# Design review: a minibinder for a RelE/ParE family toxin

The target is a type II toxin-antitoxin system RelE/ParE family toxin from Bacteroidota.

Target sequence: MVEIRWLKEALDDMKDIHGYIARDSKSYARRQVVQLTDKVQILKTRILIGKIVEEVSREDIREIVHGHYRIIYRIVNDKRVDVLFVHHGARDIHRRLKDV

Starting binder: NNELLLFIIEFLIDEIKEKKKRRRKKGKKGGDEIVDKILKYLQERKKKLEKGRGKPTDGEKKEFRRLQREYAQQGDPDDETIEELLKAYMKLLD

Computed backbone of the complex, before any changes:
């Protein structure tokens, strides 16, 4: 099975998402964190399931969408993916993509 | 990732504590034994993760799977969020 490594920025994003939503609903915030985490687990067996991030057009930089969130990951090799960040689709992503 | 596991475990602990509070508010006392066992297990795992000892043994994984199955057998329809968190935690252990 493929190893999934969550980079620090992606974990910080998950904490920010939880904190933002929890202002209105702690239950919904917890559910979103679970669903995002669960969505990523698909990559253990299907690393090509995400579509190429059009803003960078690299075959190794892909995304999975869940609700308003774009989960951006890099295919490091056939045994490892890195989750780079989890981005809210209403925000400008280009600054974050400059470093990939 | 010990940090992601810690993040998920804290959500599980909080949700389980809220379940106990809601059940006490409704006067329900049944089923607290399995909830307390899960809570104790998760609190011990949290301590190990905070010390950098994040990998459970095969025996600890088996015990958690047994607790998850016993929890699911209670059939409480209000526990959907807890069941999702338990499943997410199990997936991260693999």
């Amino acid at each position: 099975m493929v190893e999934i490594r969550w980079l620090k920025e992606a974990l910080d994003d998950m904490k920010d998402i939880h904190g933002y939503i929890a202002r209105d609903s702690k239950s919904y915030a917890r559910r979103q964190v679970v669903q995002l985490t669960d969505k990523v687990q698909i990559l253990k067996t299907r690393i090509l399931i995400g579509k190429i991030v059009e803003e960078v057009s690299r075959e190794d930089i892909r995304e999975i969408v869940h609700g308003h969130y774009r989960i951006i990951y890099r295919i490091v090799n056939d045994k490892r993916v890195d989750v780079l960040f989890v981005h809210h689709g209403a925000r400008d992503i280009h600054r974050r993509l400059k470093d990939v | 990732n010990n940090e992601l596991l810690l993040f998920i475990i804290e959500f599980l602990i909080d949700e389980i504590k809220e379940k106990k509070k809601r059940r006490r508010k409704k006067g329900k006392k049944g089923g607290d034994e399995i909830v307390d066992k899960i809570l104790k297990y998760l609190q011990e795992r949290k301590k190990k993760l905070e010390k950098g000892r994040g990998k459970p043994t095969d025996g600890e994984k088996k015990e958690f799977r047994r607790l998850q199955r016993e929890y699911a057998q209670q059939g409480d329809p209000d526990d959907e969020t807890i069941e999702e968190l338990l499943k997410a935690y199990m997936k991260l252990l693999d």

Every structure and effect described here comes from computational prediction, not measurement.

## Trial 1: T81V

Binder T81, in helix 4, only grazes target S27 and R31. The T81V variant is predicted to bind about as well as the starting design, which remains the current lead. V81 rests against target R31, and binder E3 picks up a contact with target L11, but this extra packing appears to add little.

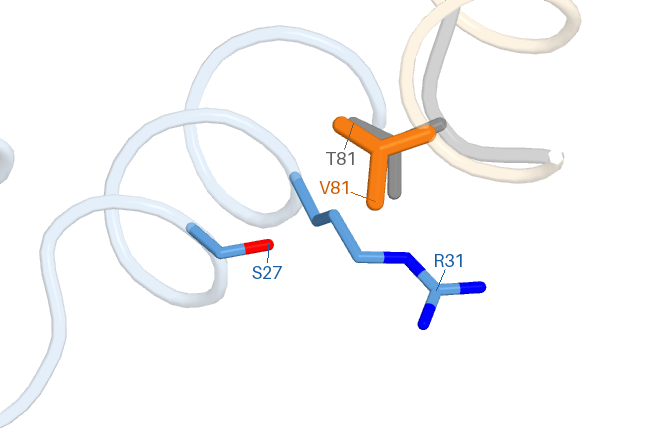
T81V beside target S27 and R31, with the old side chain in gray, the new one in orange and target residues in blue. Each close-up shows one of several predicted models, with close polar atoms joined by dashes; the text goes by what most predictions agree on, which may be fewer bonds.

## Trial 2: E15K

Binder E15, in helix 1, forms a salt bridge with target R30. The modelled complex bearing E15K is likely looser than that of the current lead, and the mutation is dropped. The variant cannot be placed reliably on the target, so its contacts are unknown. Repulsion between the lysine and R30 is a plausible cause.

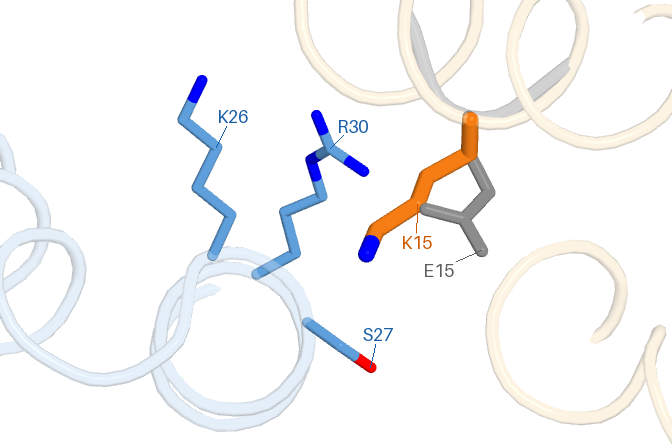
E15K laid onto the earlier design's pose, with target K26, S27 and R30.

## Trial 3: A88P

Binder A88, in helix 4, makes only slight contact with target V34. The A88P variant's affinity is estimated to be close to that of the current lead, so alanine stays. P88 sits more fully against V34, a gain that may be offset by the strain proline puts on a helix.

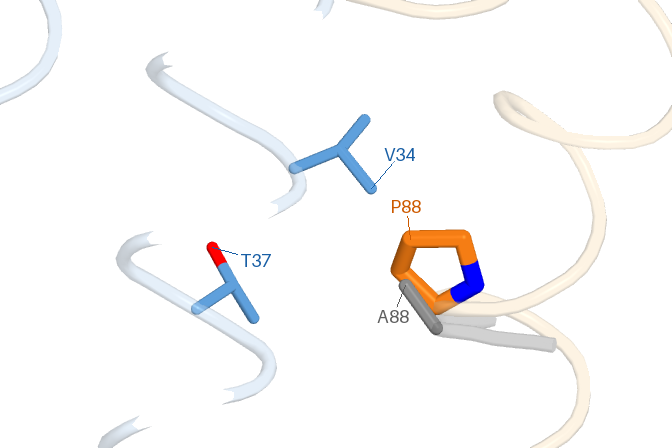
A88P with target V34 and T37.

## Trial 4: L4Y

Binder L4, near the start of helix 1, lies against target W6 and L11. Set against the current lead, the L4Y variant shows superior predicted binding, and the mutation is carried forward.

Y4 keeps the contact with target W6 and trades L11 for T37, suggesting that a larger aromatic side chain spans this surface better. Elsewhere, binder E15 gains a hydrogen bond to target H18, binder K91 loses its salt bridge to target D38, and binder R22 comes close to target R30.

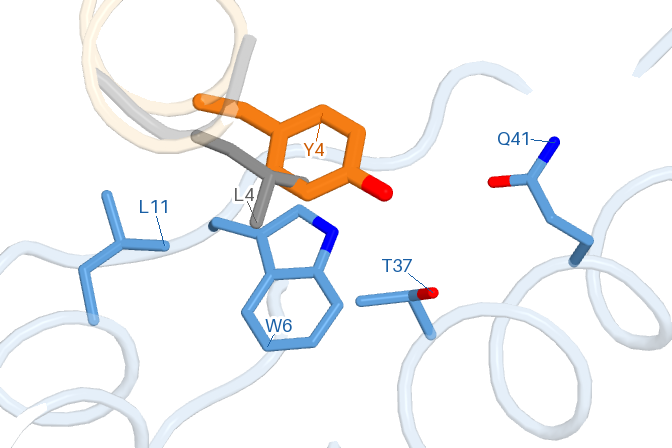
L4Y with target W6, L11, T37 and Q41.

## Trial 5: R22E

Binder R22, in helix 1, holds its positive charge near that of target R30. The R22E variant's computed binding outperforms the current lead, so R22E is kept alongside L4Y.

E22 has no stable partner on the target, so the benefit probably comes from relieving repulsion. Binder K91 also regains its salt bridge to target D38, binder Y4 reaches target L11, and binder F11 takes over from L85 against target V34.

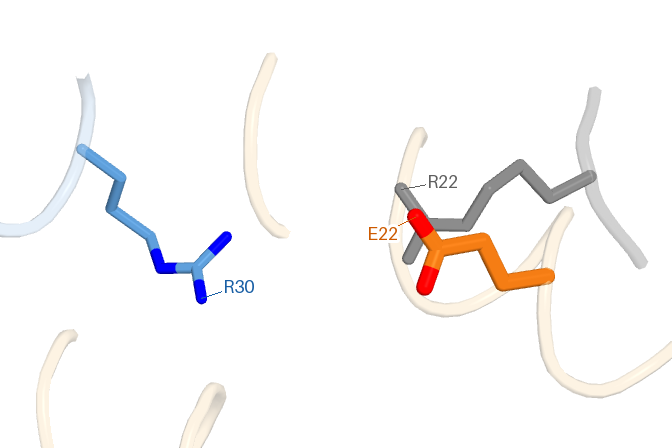
R22E with target R30.

## Trial 6: E15H

Binder E15 now hydrogen-bonds to target H18 and lies along target R30, forming a salt bridge with it. Mutating it to histidine is predicted to loosen the binder's grip, and glutamate stays.

H15 still leans on R30 and hydrogen-bonds to it, but the salt bridge and the H18 bond are gone, and binder F11 leaves target V34. Giving up both polar interactions may be the cost.

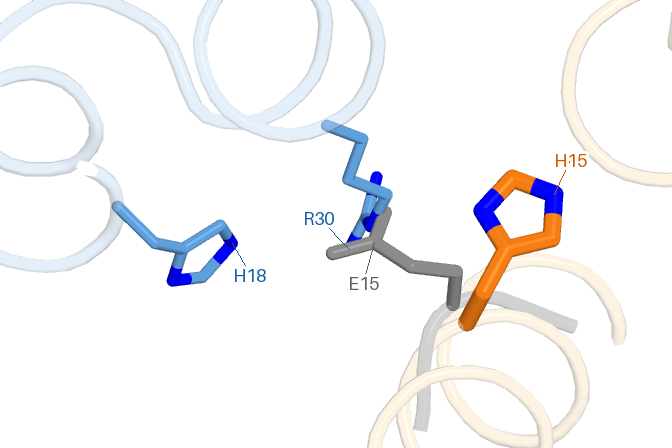
E15H with target H18 and R30.

## Trial 7: E15Q

E15Q replaces the same binder glutamate, which links target H18 and R30, with its neutral amide. The modelled interface holds about equally well, leaving the current lead in place.

Q15 hydrogen-bonds to both target residues and stays against R30, so the salt bridge seems dispensable when both links survive. Binder F11 again leaves target V34, which makes that loss an unlikely explanation for trial 6.

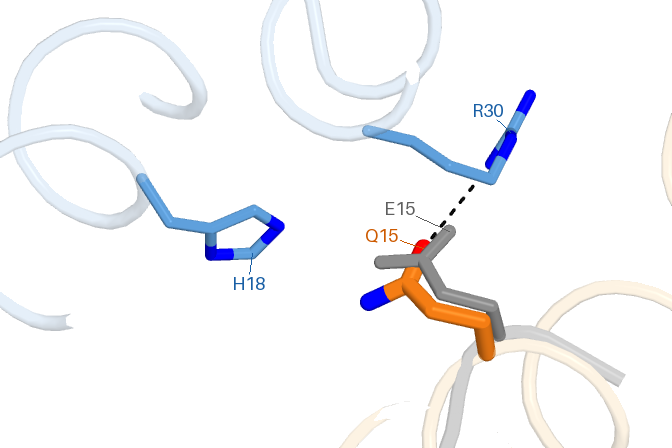
E15Q with target H18 and R30.

## Trial 8: F11L

Binder F11, in helix 1, contacts target H18, R30, V33 and V34. The complex bearing F11L is expected to be tighter, and this variant becomes the current lead.

The leucine keeps all of those partners except V34. Binder Y4 gains contact with target M14 and a hydrogen bond to target T37, while binder E15 moves its hydrogen bond from target H18 to S27. Binder T81 and L85 come away from target R30. The smaller side chain may let helix 1 settle into a better position.

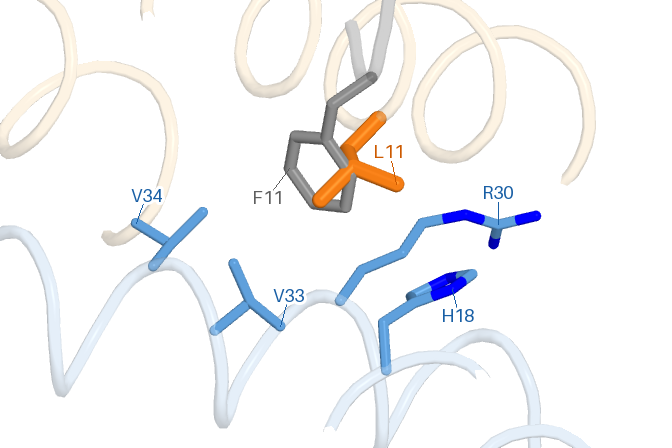
F11L with target H18, R30, V33 and V34.

## Trial 9: L92N

Binder L92, late in helix 4, rests on target T37 and Q41. The L92N variant's affinity is estimated to be far lower than that of the current lead, so leucine stays.

N92 only brushes those residues. Binder K91 loses its packing against target D38 and its backbone hydrogen bond with target K44, and binder E84 loses a hydrogen bond to target Q35, although binder L85 regains target R30. Leucine's nonpolar bulk probably anchors this end of the helix.

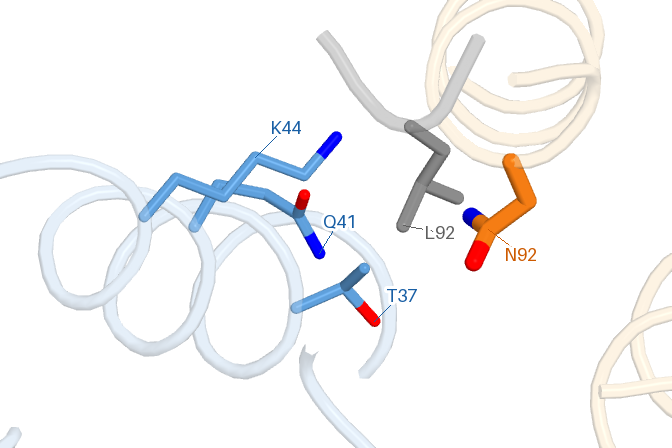
L92N with target T37, Q41 and K44.

## Trial 10: E80F

Binder E80, in helix 4, has no lasting contact with the target. Compared with the current lead, the E80F variant is essentially indistinguishable in predicted binding and is not kept. F80 finds no partner either. The packing of binder E15 on target S27 and the bond from binder E84 to target Q35 disappear at no evident cost.

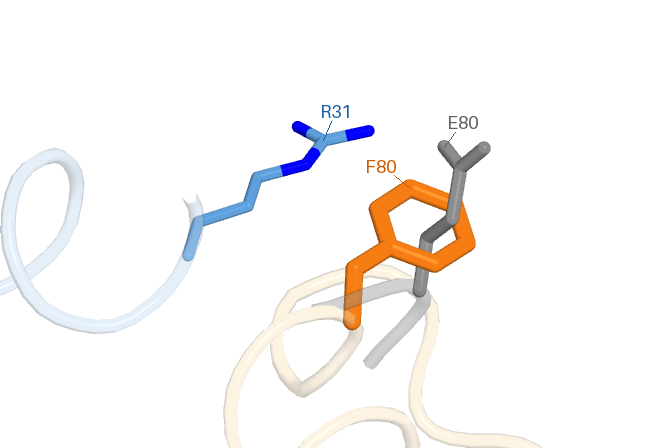
E80F with target R31.

## Trial 11: N1Y

Binder N1, in the loop before helix 1, hydrogen-bonds to the backbone of target W6. The N1Y variant's computed binding underperforms the current lead, and the mutation is discarded. Y1 makes no persistent contact, presumably because the bulky ring cannot reproduce the short amide's hydrogen bond.

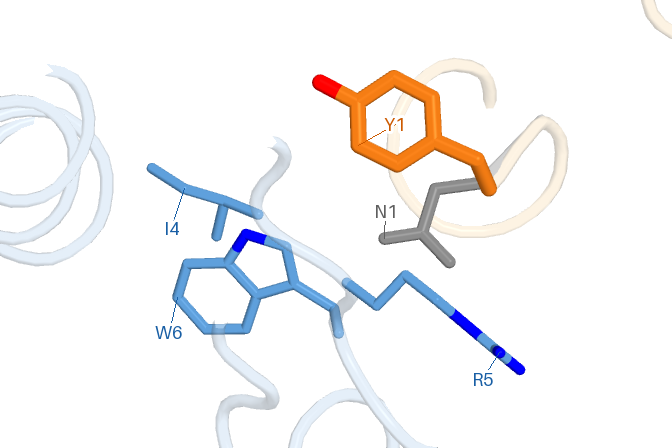
N1Y with target I4, R5 and W6.

## Trial 12: Y4R

Binder Y4 contacts target W6, L11, M14 and T37, and hydrogen-bonds to T37. With Y4R, the binder's modelled grip is greatly loosened, so tyrosine stays.

R4 keeps only W6 and L11, and binder F7 loses its contact with target L11. Binder E3 gains packing on target L11 and a salt bridge to target K15, without making up the difference. A charged side chain seems poorly suited to this largely nonpolar patch.

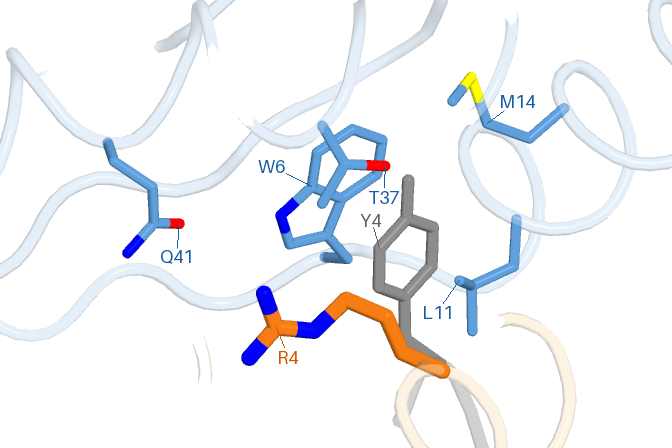
Y4R with target W6, L11, M14, T37 and Q41.

## Trial 13: E18P

Binder E18, in helix 1, forms a salt bridge with target R30. The E18P variant is predicted to bind worse than the current lead and is set aside.

P18 has no regular contact with the target. Binder E15 also loses its hold on target S27, and binder E84 its bond to target Q35. The missing charge pair and a proline-distorted helix could both contribute.

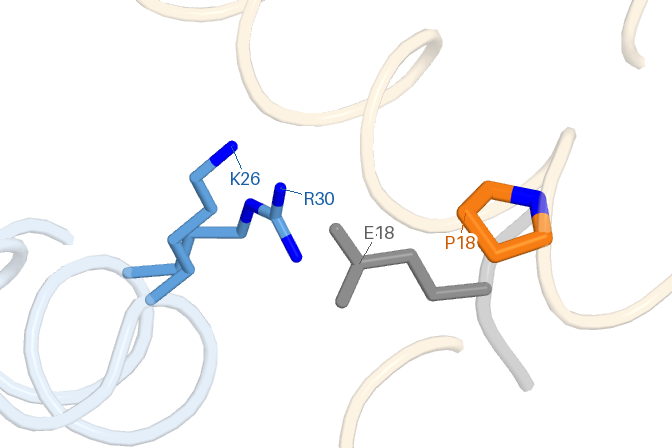
E18P with target K26 and R30.

## Trial 14: D94F

D94, in the binder's C-terminal loop, lightly touches target M1 and K44. The modelled complex bearing D94F is likely no different in strength, and the current lead stands. F94 merely skims K44, so the chain end appears to offer the ring little to bury against.

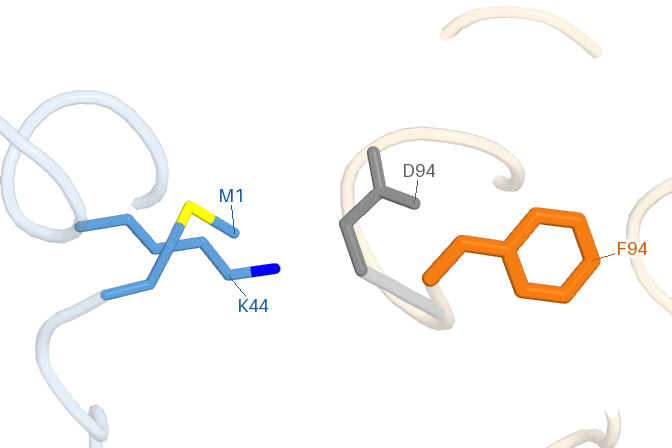
D94F with target M1 and K44.

## Trial 15: F7E

Binder F7, in helix 1, nestles among target L11, M14, K15 and V33. The F7E variant's estimated affinity falls far below that of the current lead, and phenylalanine is retained. E7 forms a salt bridge with target K15 but gives up all of the ring's packing. One charge pair apparently cannot replace the burial of this hydrophobic surface.

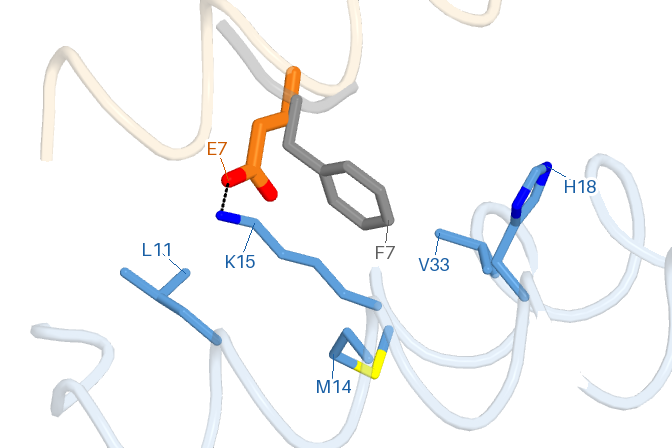
F7E with target L11, M14, K15, H18 and V33.

## Trial 16: E15H

In the current lead, binder E15 touches and hydrogen-bonds to target S27 and forms a salt bridge with target R30. Set against that design, the E15H variant has superior predicted binding, and the mutation is carried forward.

H15 lies against R30 and hydrogen-bonds to it. Binder E18 gains a salt bridge to target K26, and binder L85 and A88 settle onto target R30 and V34, respectively. Binder E84 loses its bond to target Q35, and binder K91 its packing on target D38.

The same mutation is unfavorable in trial 6, and the two backgrounds differ only by F11L. With leucine at binder position 11, E15 already lacks its bond to target H18, so histidine may have less to lose and more room to fit.

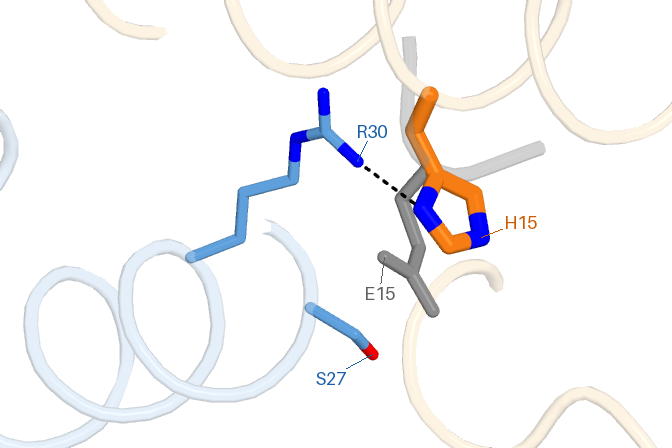
E15H with target S27 and R30.

## Trial 17: K91Q

Binder K91, in helix 4, makes a salt bridge with target D38 and a backbone hydrogen bond with target K44. The K91Q variant's computed binding parallels the current lead, so lysine stays. Q91 keeps the backbone bond and loses the salt bridge, suggesting that this charge pair contributes little.

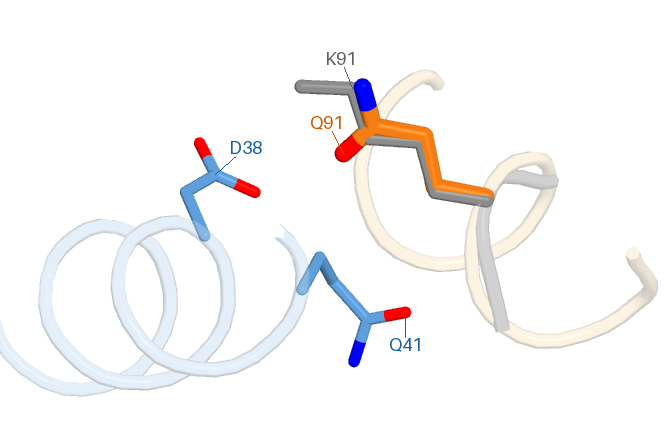
K91Q with target D38 and Q41.

## Trial 18: Y4K

Binder Y4 still covers target W6, L11, M14 and T37, with a hydrogen bond to T37. Changing it to lysine is predicted to loosen the binder's grip sharply, and the current lead is unchanged.

K4 preserves most of these contacts, including the hydrogen bond. As with arginine, however, contact with target M14 is lost and binder F7 leaves target L11. Tyrosine's advantage therefore probably lies more in its uncharged ring than in its hydrogen bond.

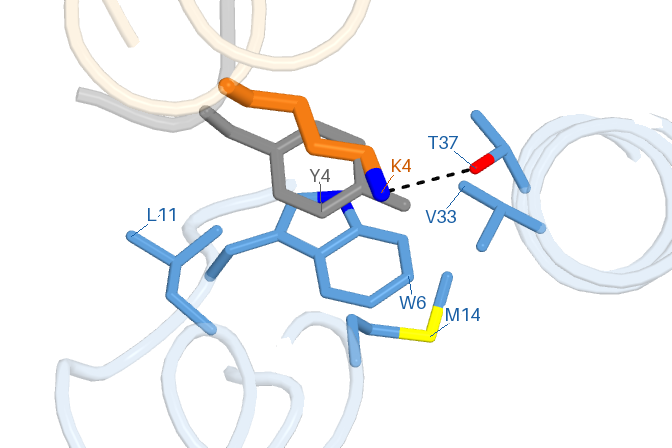
Y4K with target W6, L11, M14, V33 and T37.

## The final design

The best design is the lead from trial 16, carrying L4Y, F11L, E15H and R22E. It is predicted to bind far better than the starting design, and its interface is modelled with confidence.

Final binder: NNEYLLFIIELLIDHIKEKKKERRKKGKKGGDEIVDKILKYLQERKKKLEKGRGKPTDGEKKEFRRLQREYAQQGDPDDETIEELLKAYMKLLD

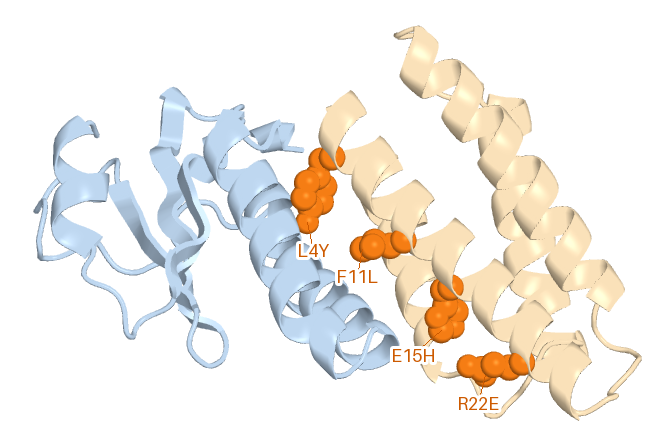
The whole final complex, with the target in pale blue, the binder in pale orange and the side chains that differ from the start as orange spheres.

## What this target wants from a binder

The predictions favor uncharged, largely hydrophobic anchors at binder positions 4, 7 and 92. Tyrosine at 4 covers target W6, L11, M14 and T37, phenylalanine at 7 sits among target L11, M14, K15 and V33, and leucine at 92 rests on target T37. At binder position 11, leucine is preferred to phenylalanine, and at position 1, asparagine supplies a hydrogen bond to the backbone of target W6.

Around target K26 and R30, the predictions favor acidic or neutral polar partners: glutamate at binder positions 18 and 22, and a hydrogen-bonding side chain at 15. Positions 11 and 15 are best chosen together, since histidine at 15 helps alongside leucine and hurts alongside phenylalanine. The mutations tried at binder positions 80, 81, 88, 91 and 94 make little predicted difference.

The changes most worth avoiding, given their large predicted losses, are a positive charge at binder position 4, an acid at 7 and a small polar residue at 92. The predictions also disfavor lysine at 15, arginine at 22, proline at 18 and tyrosine at 1.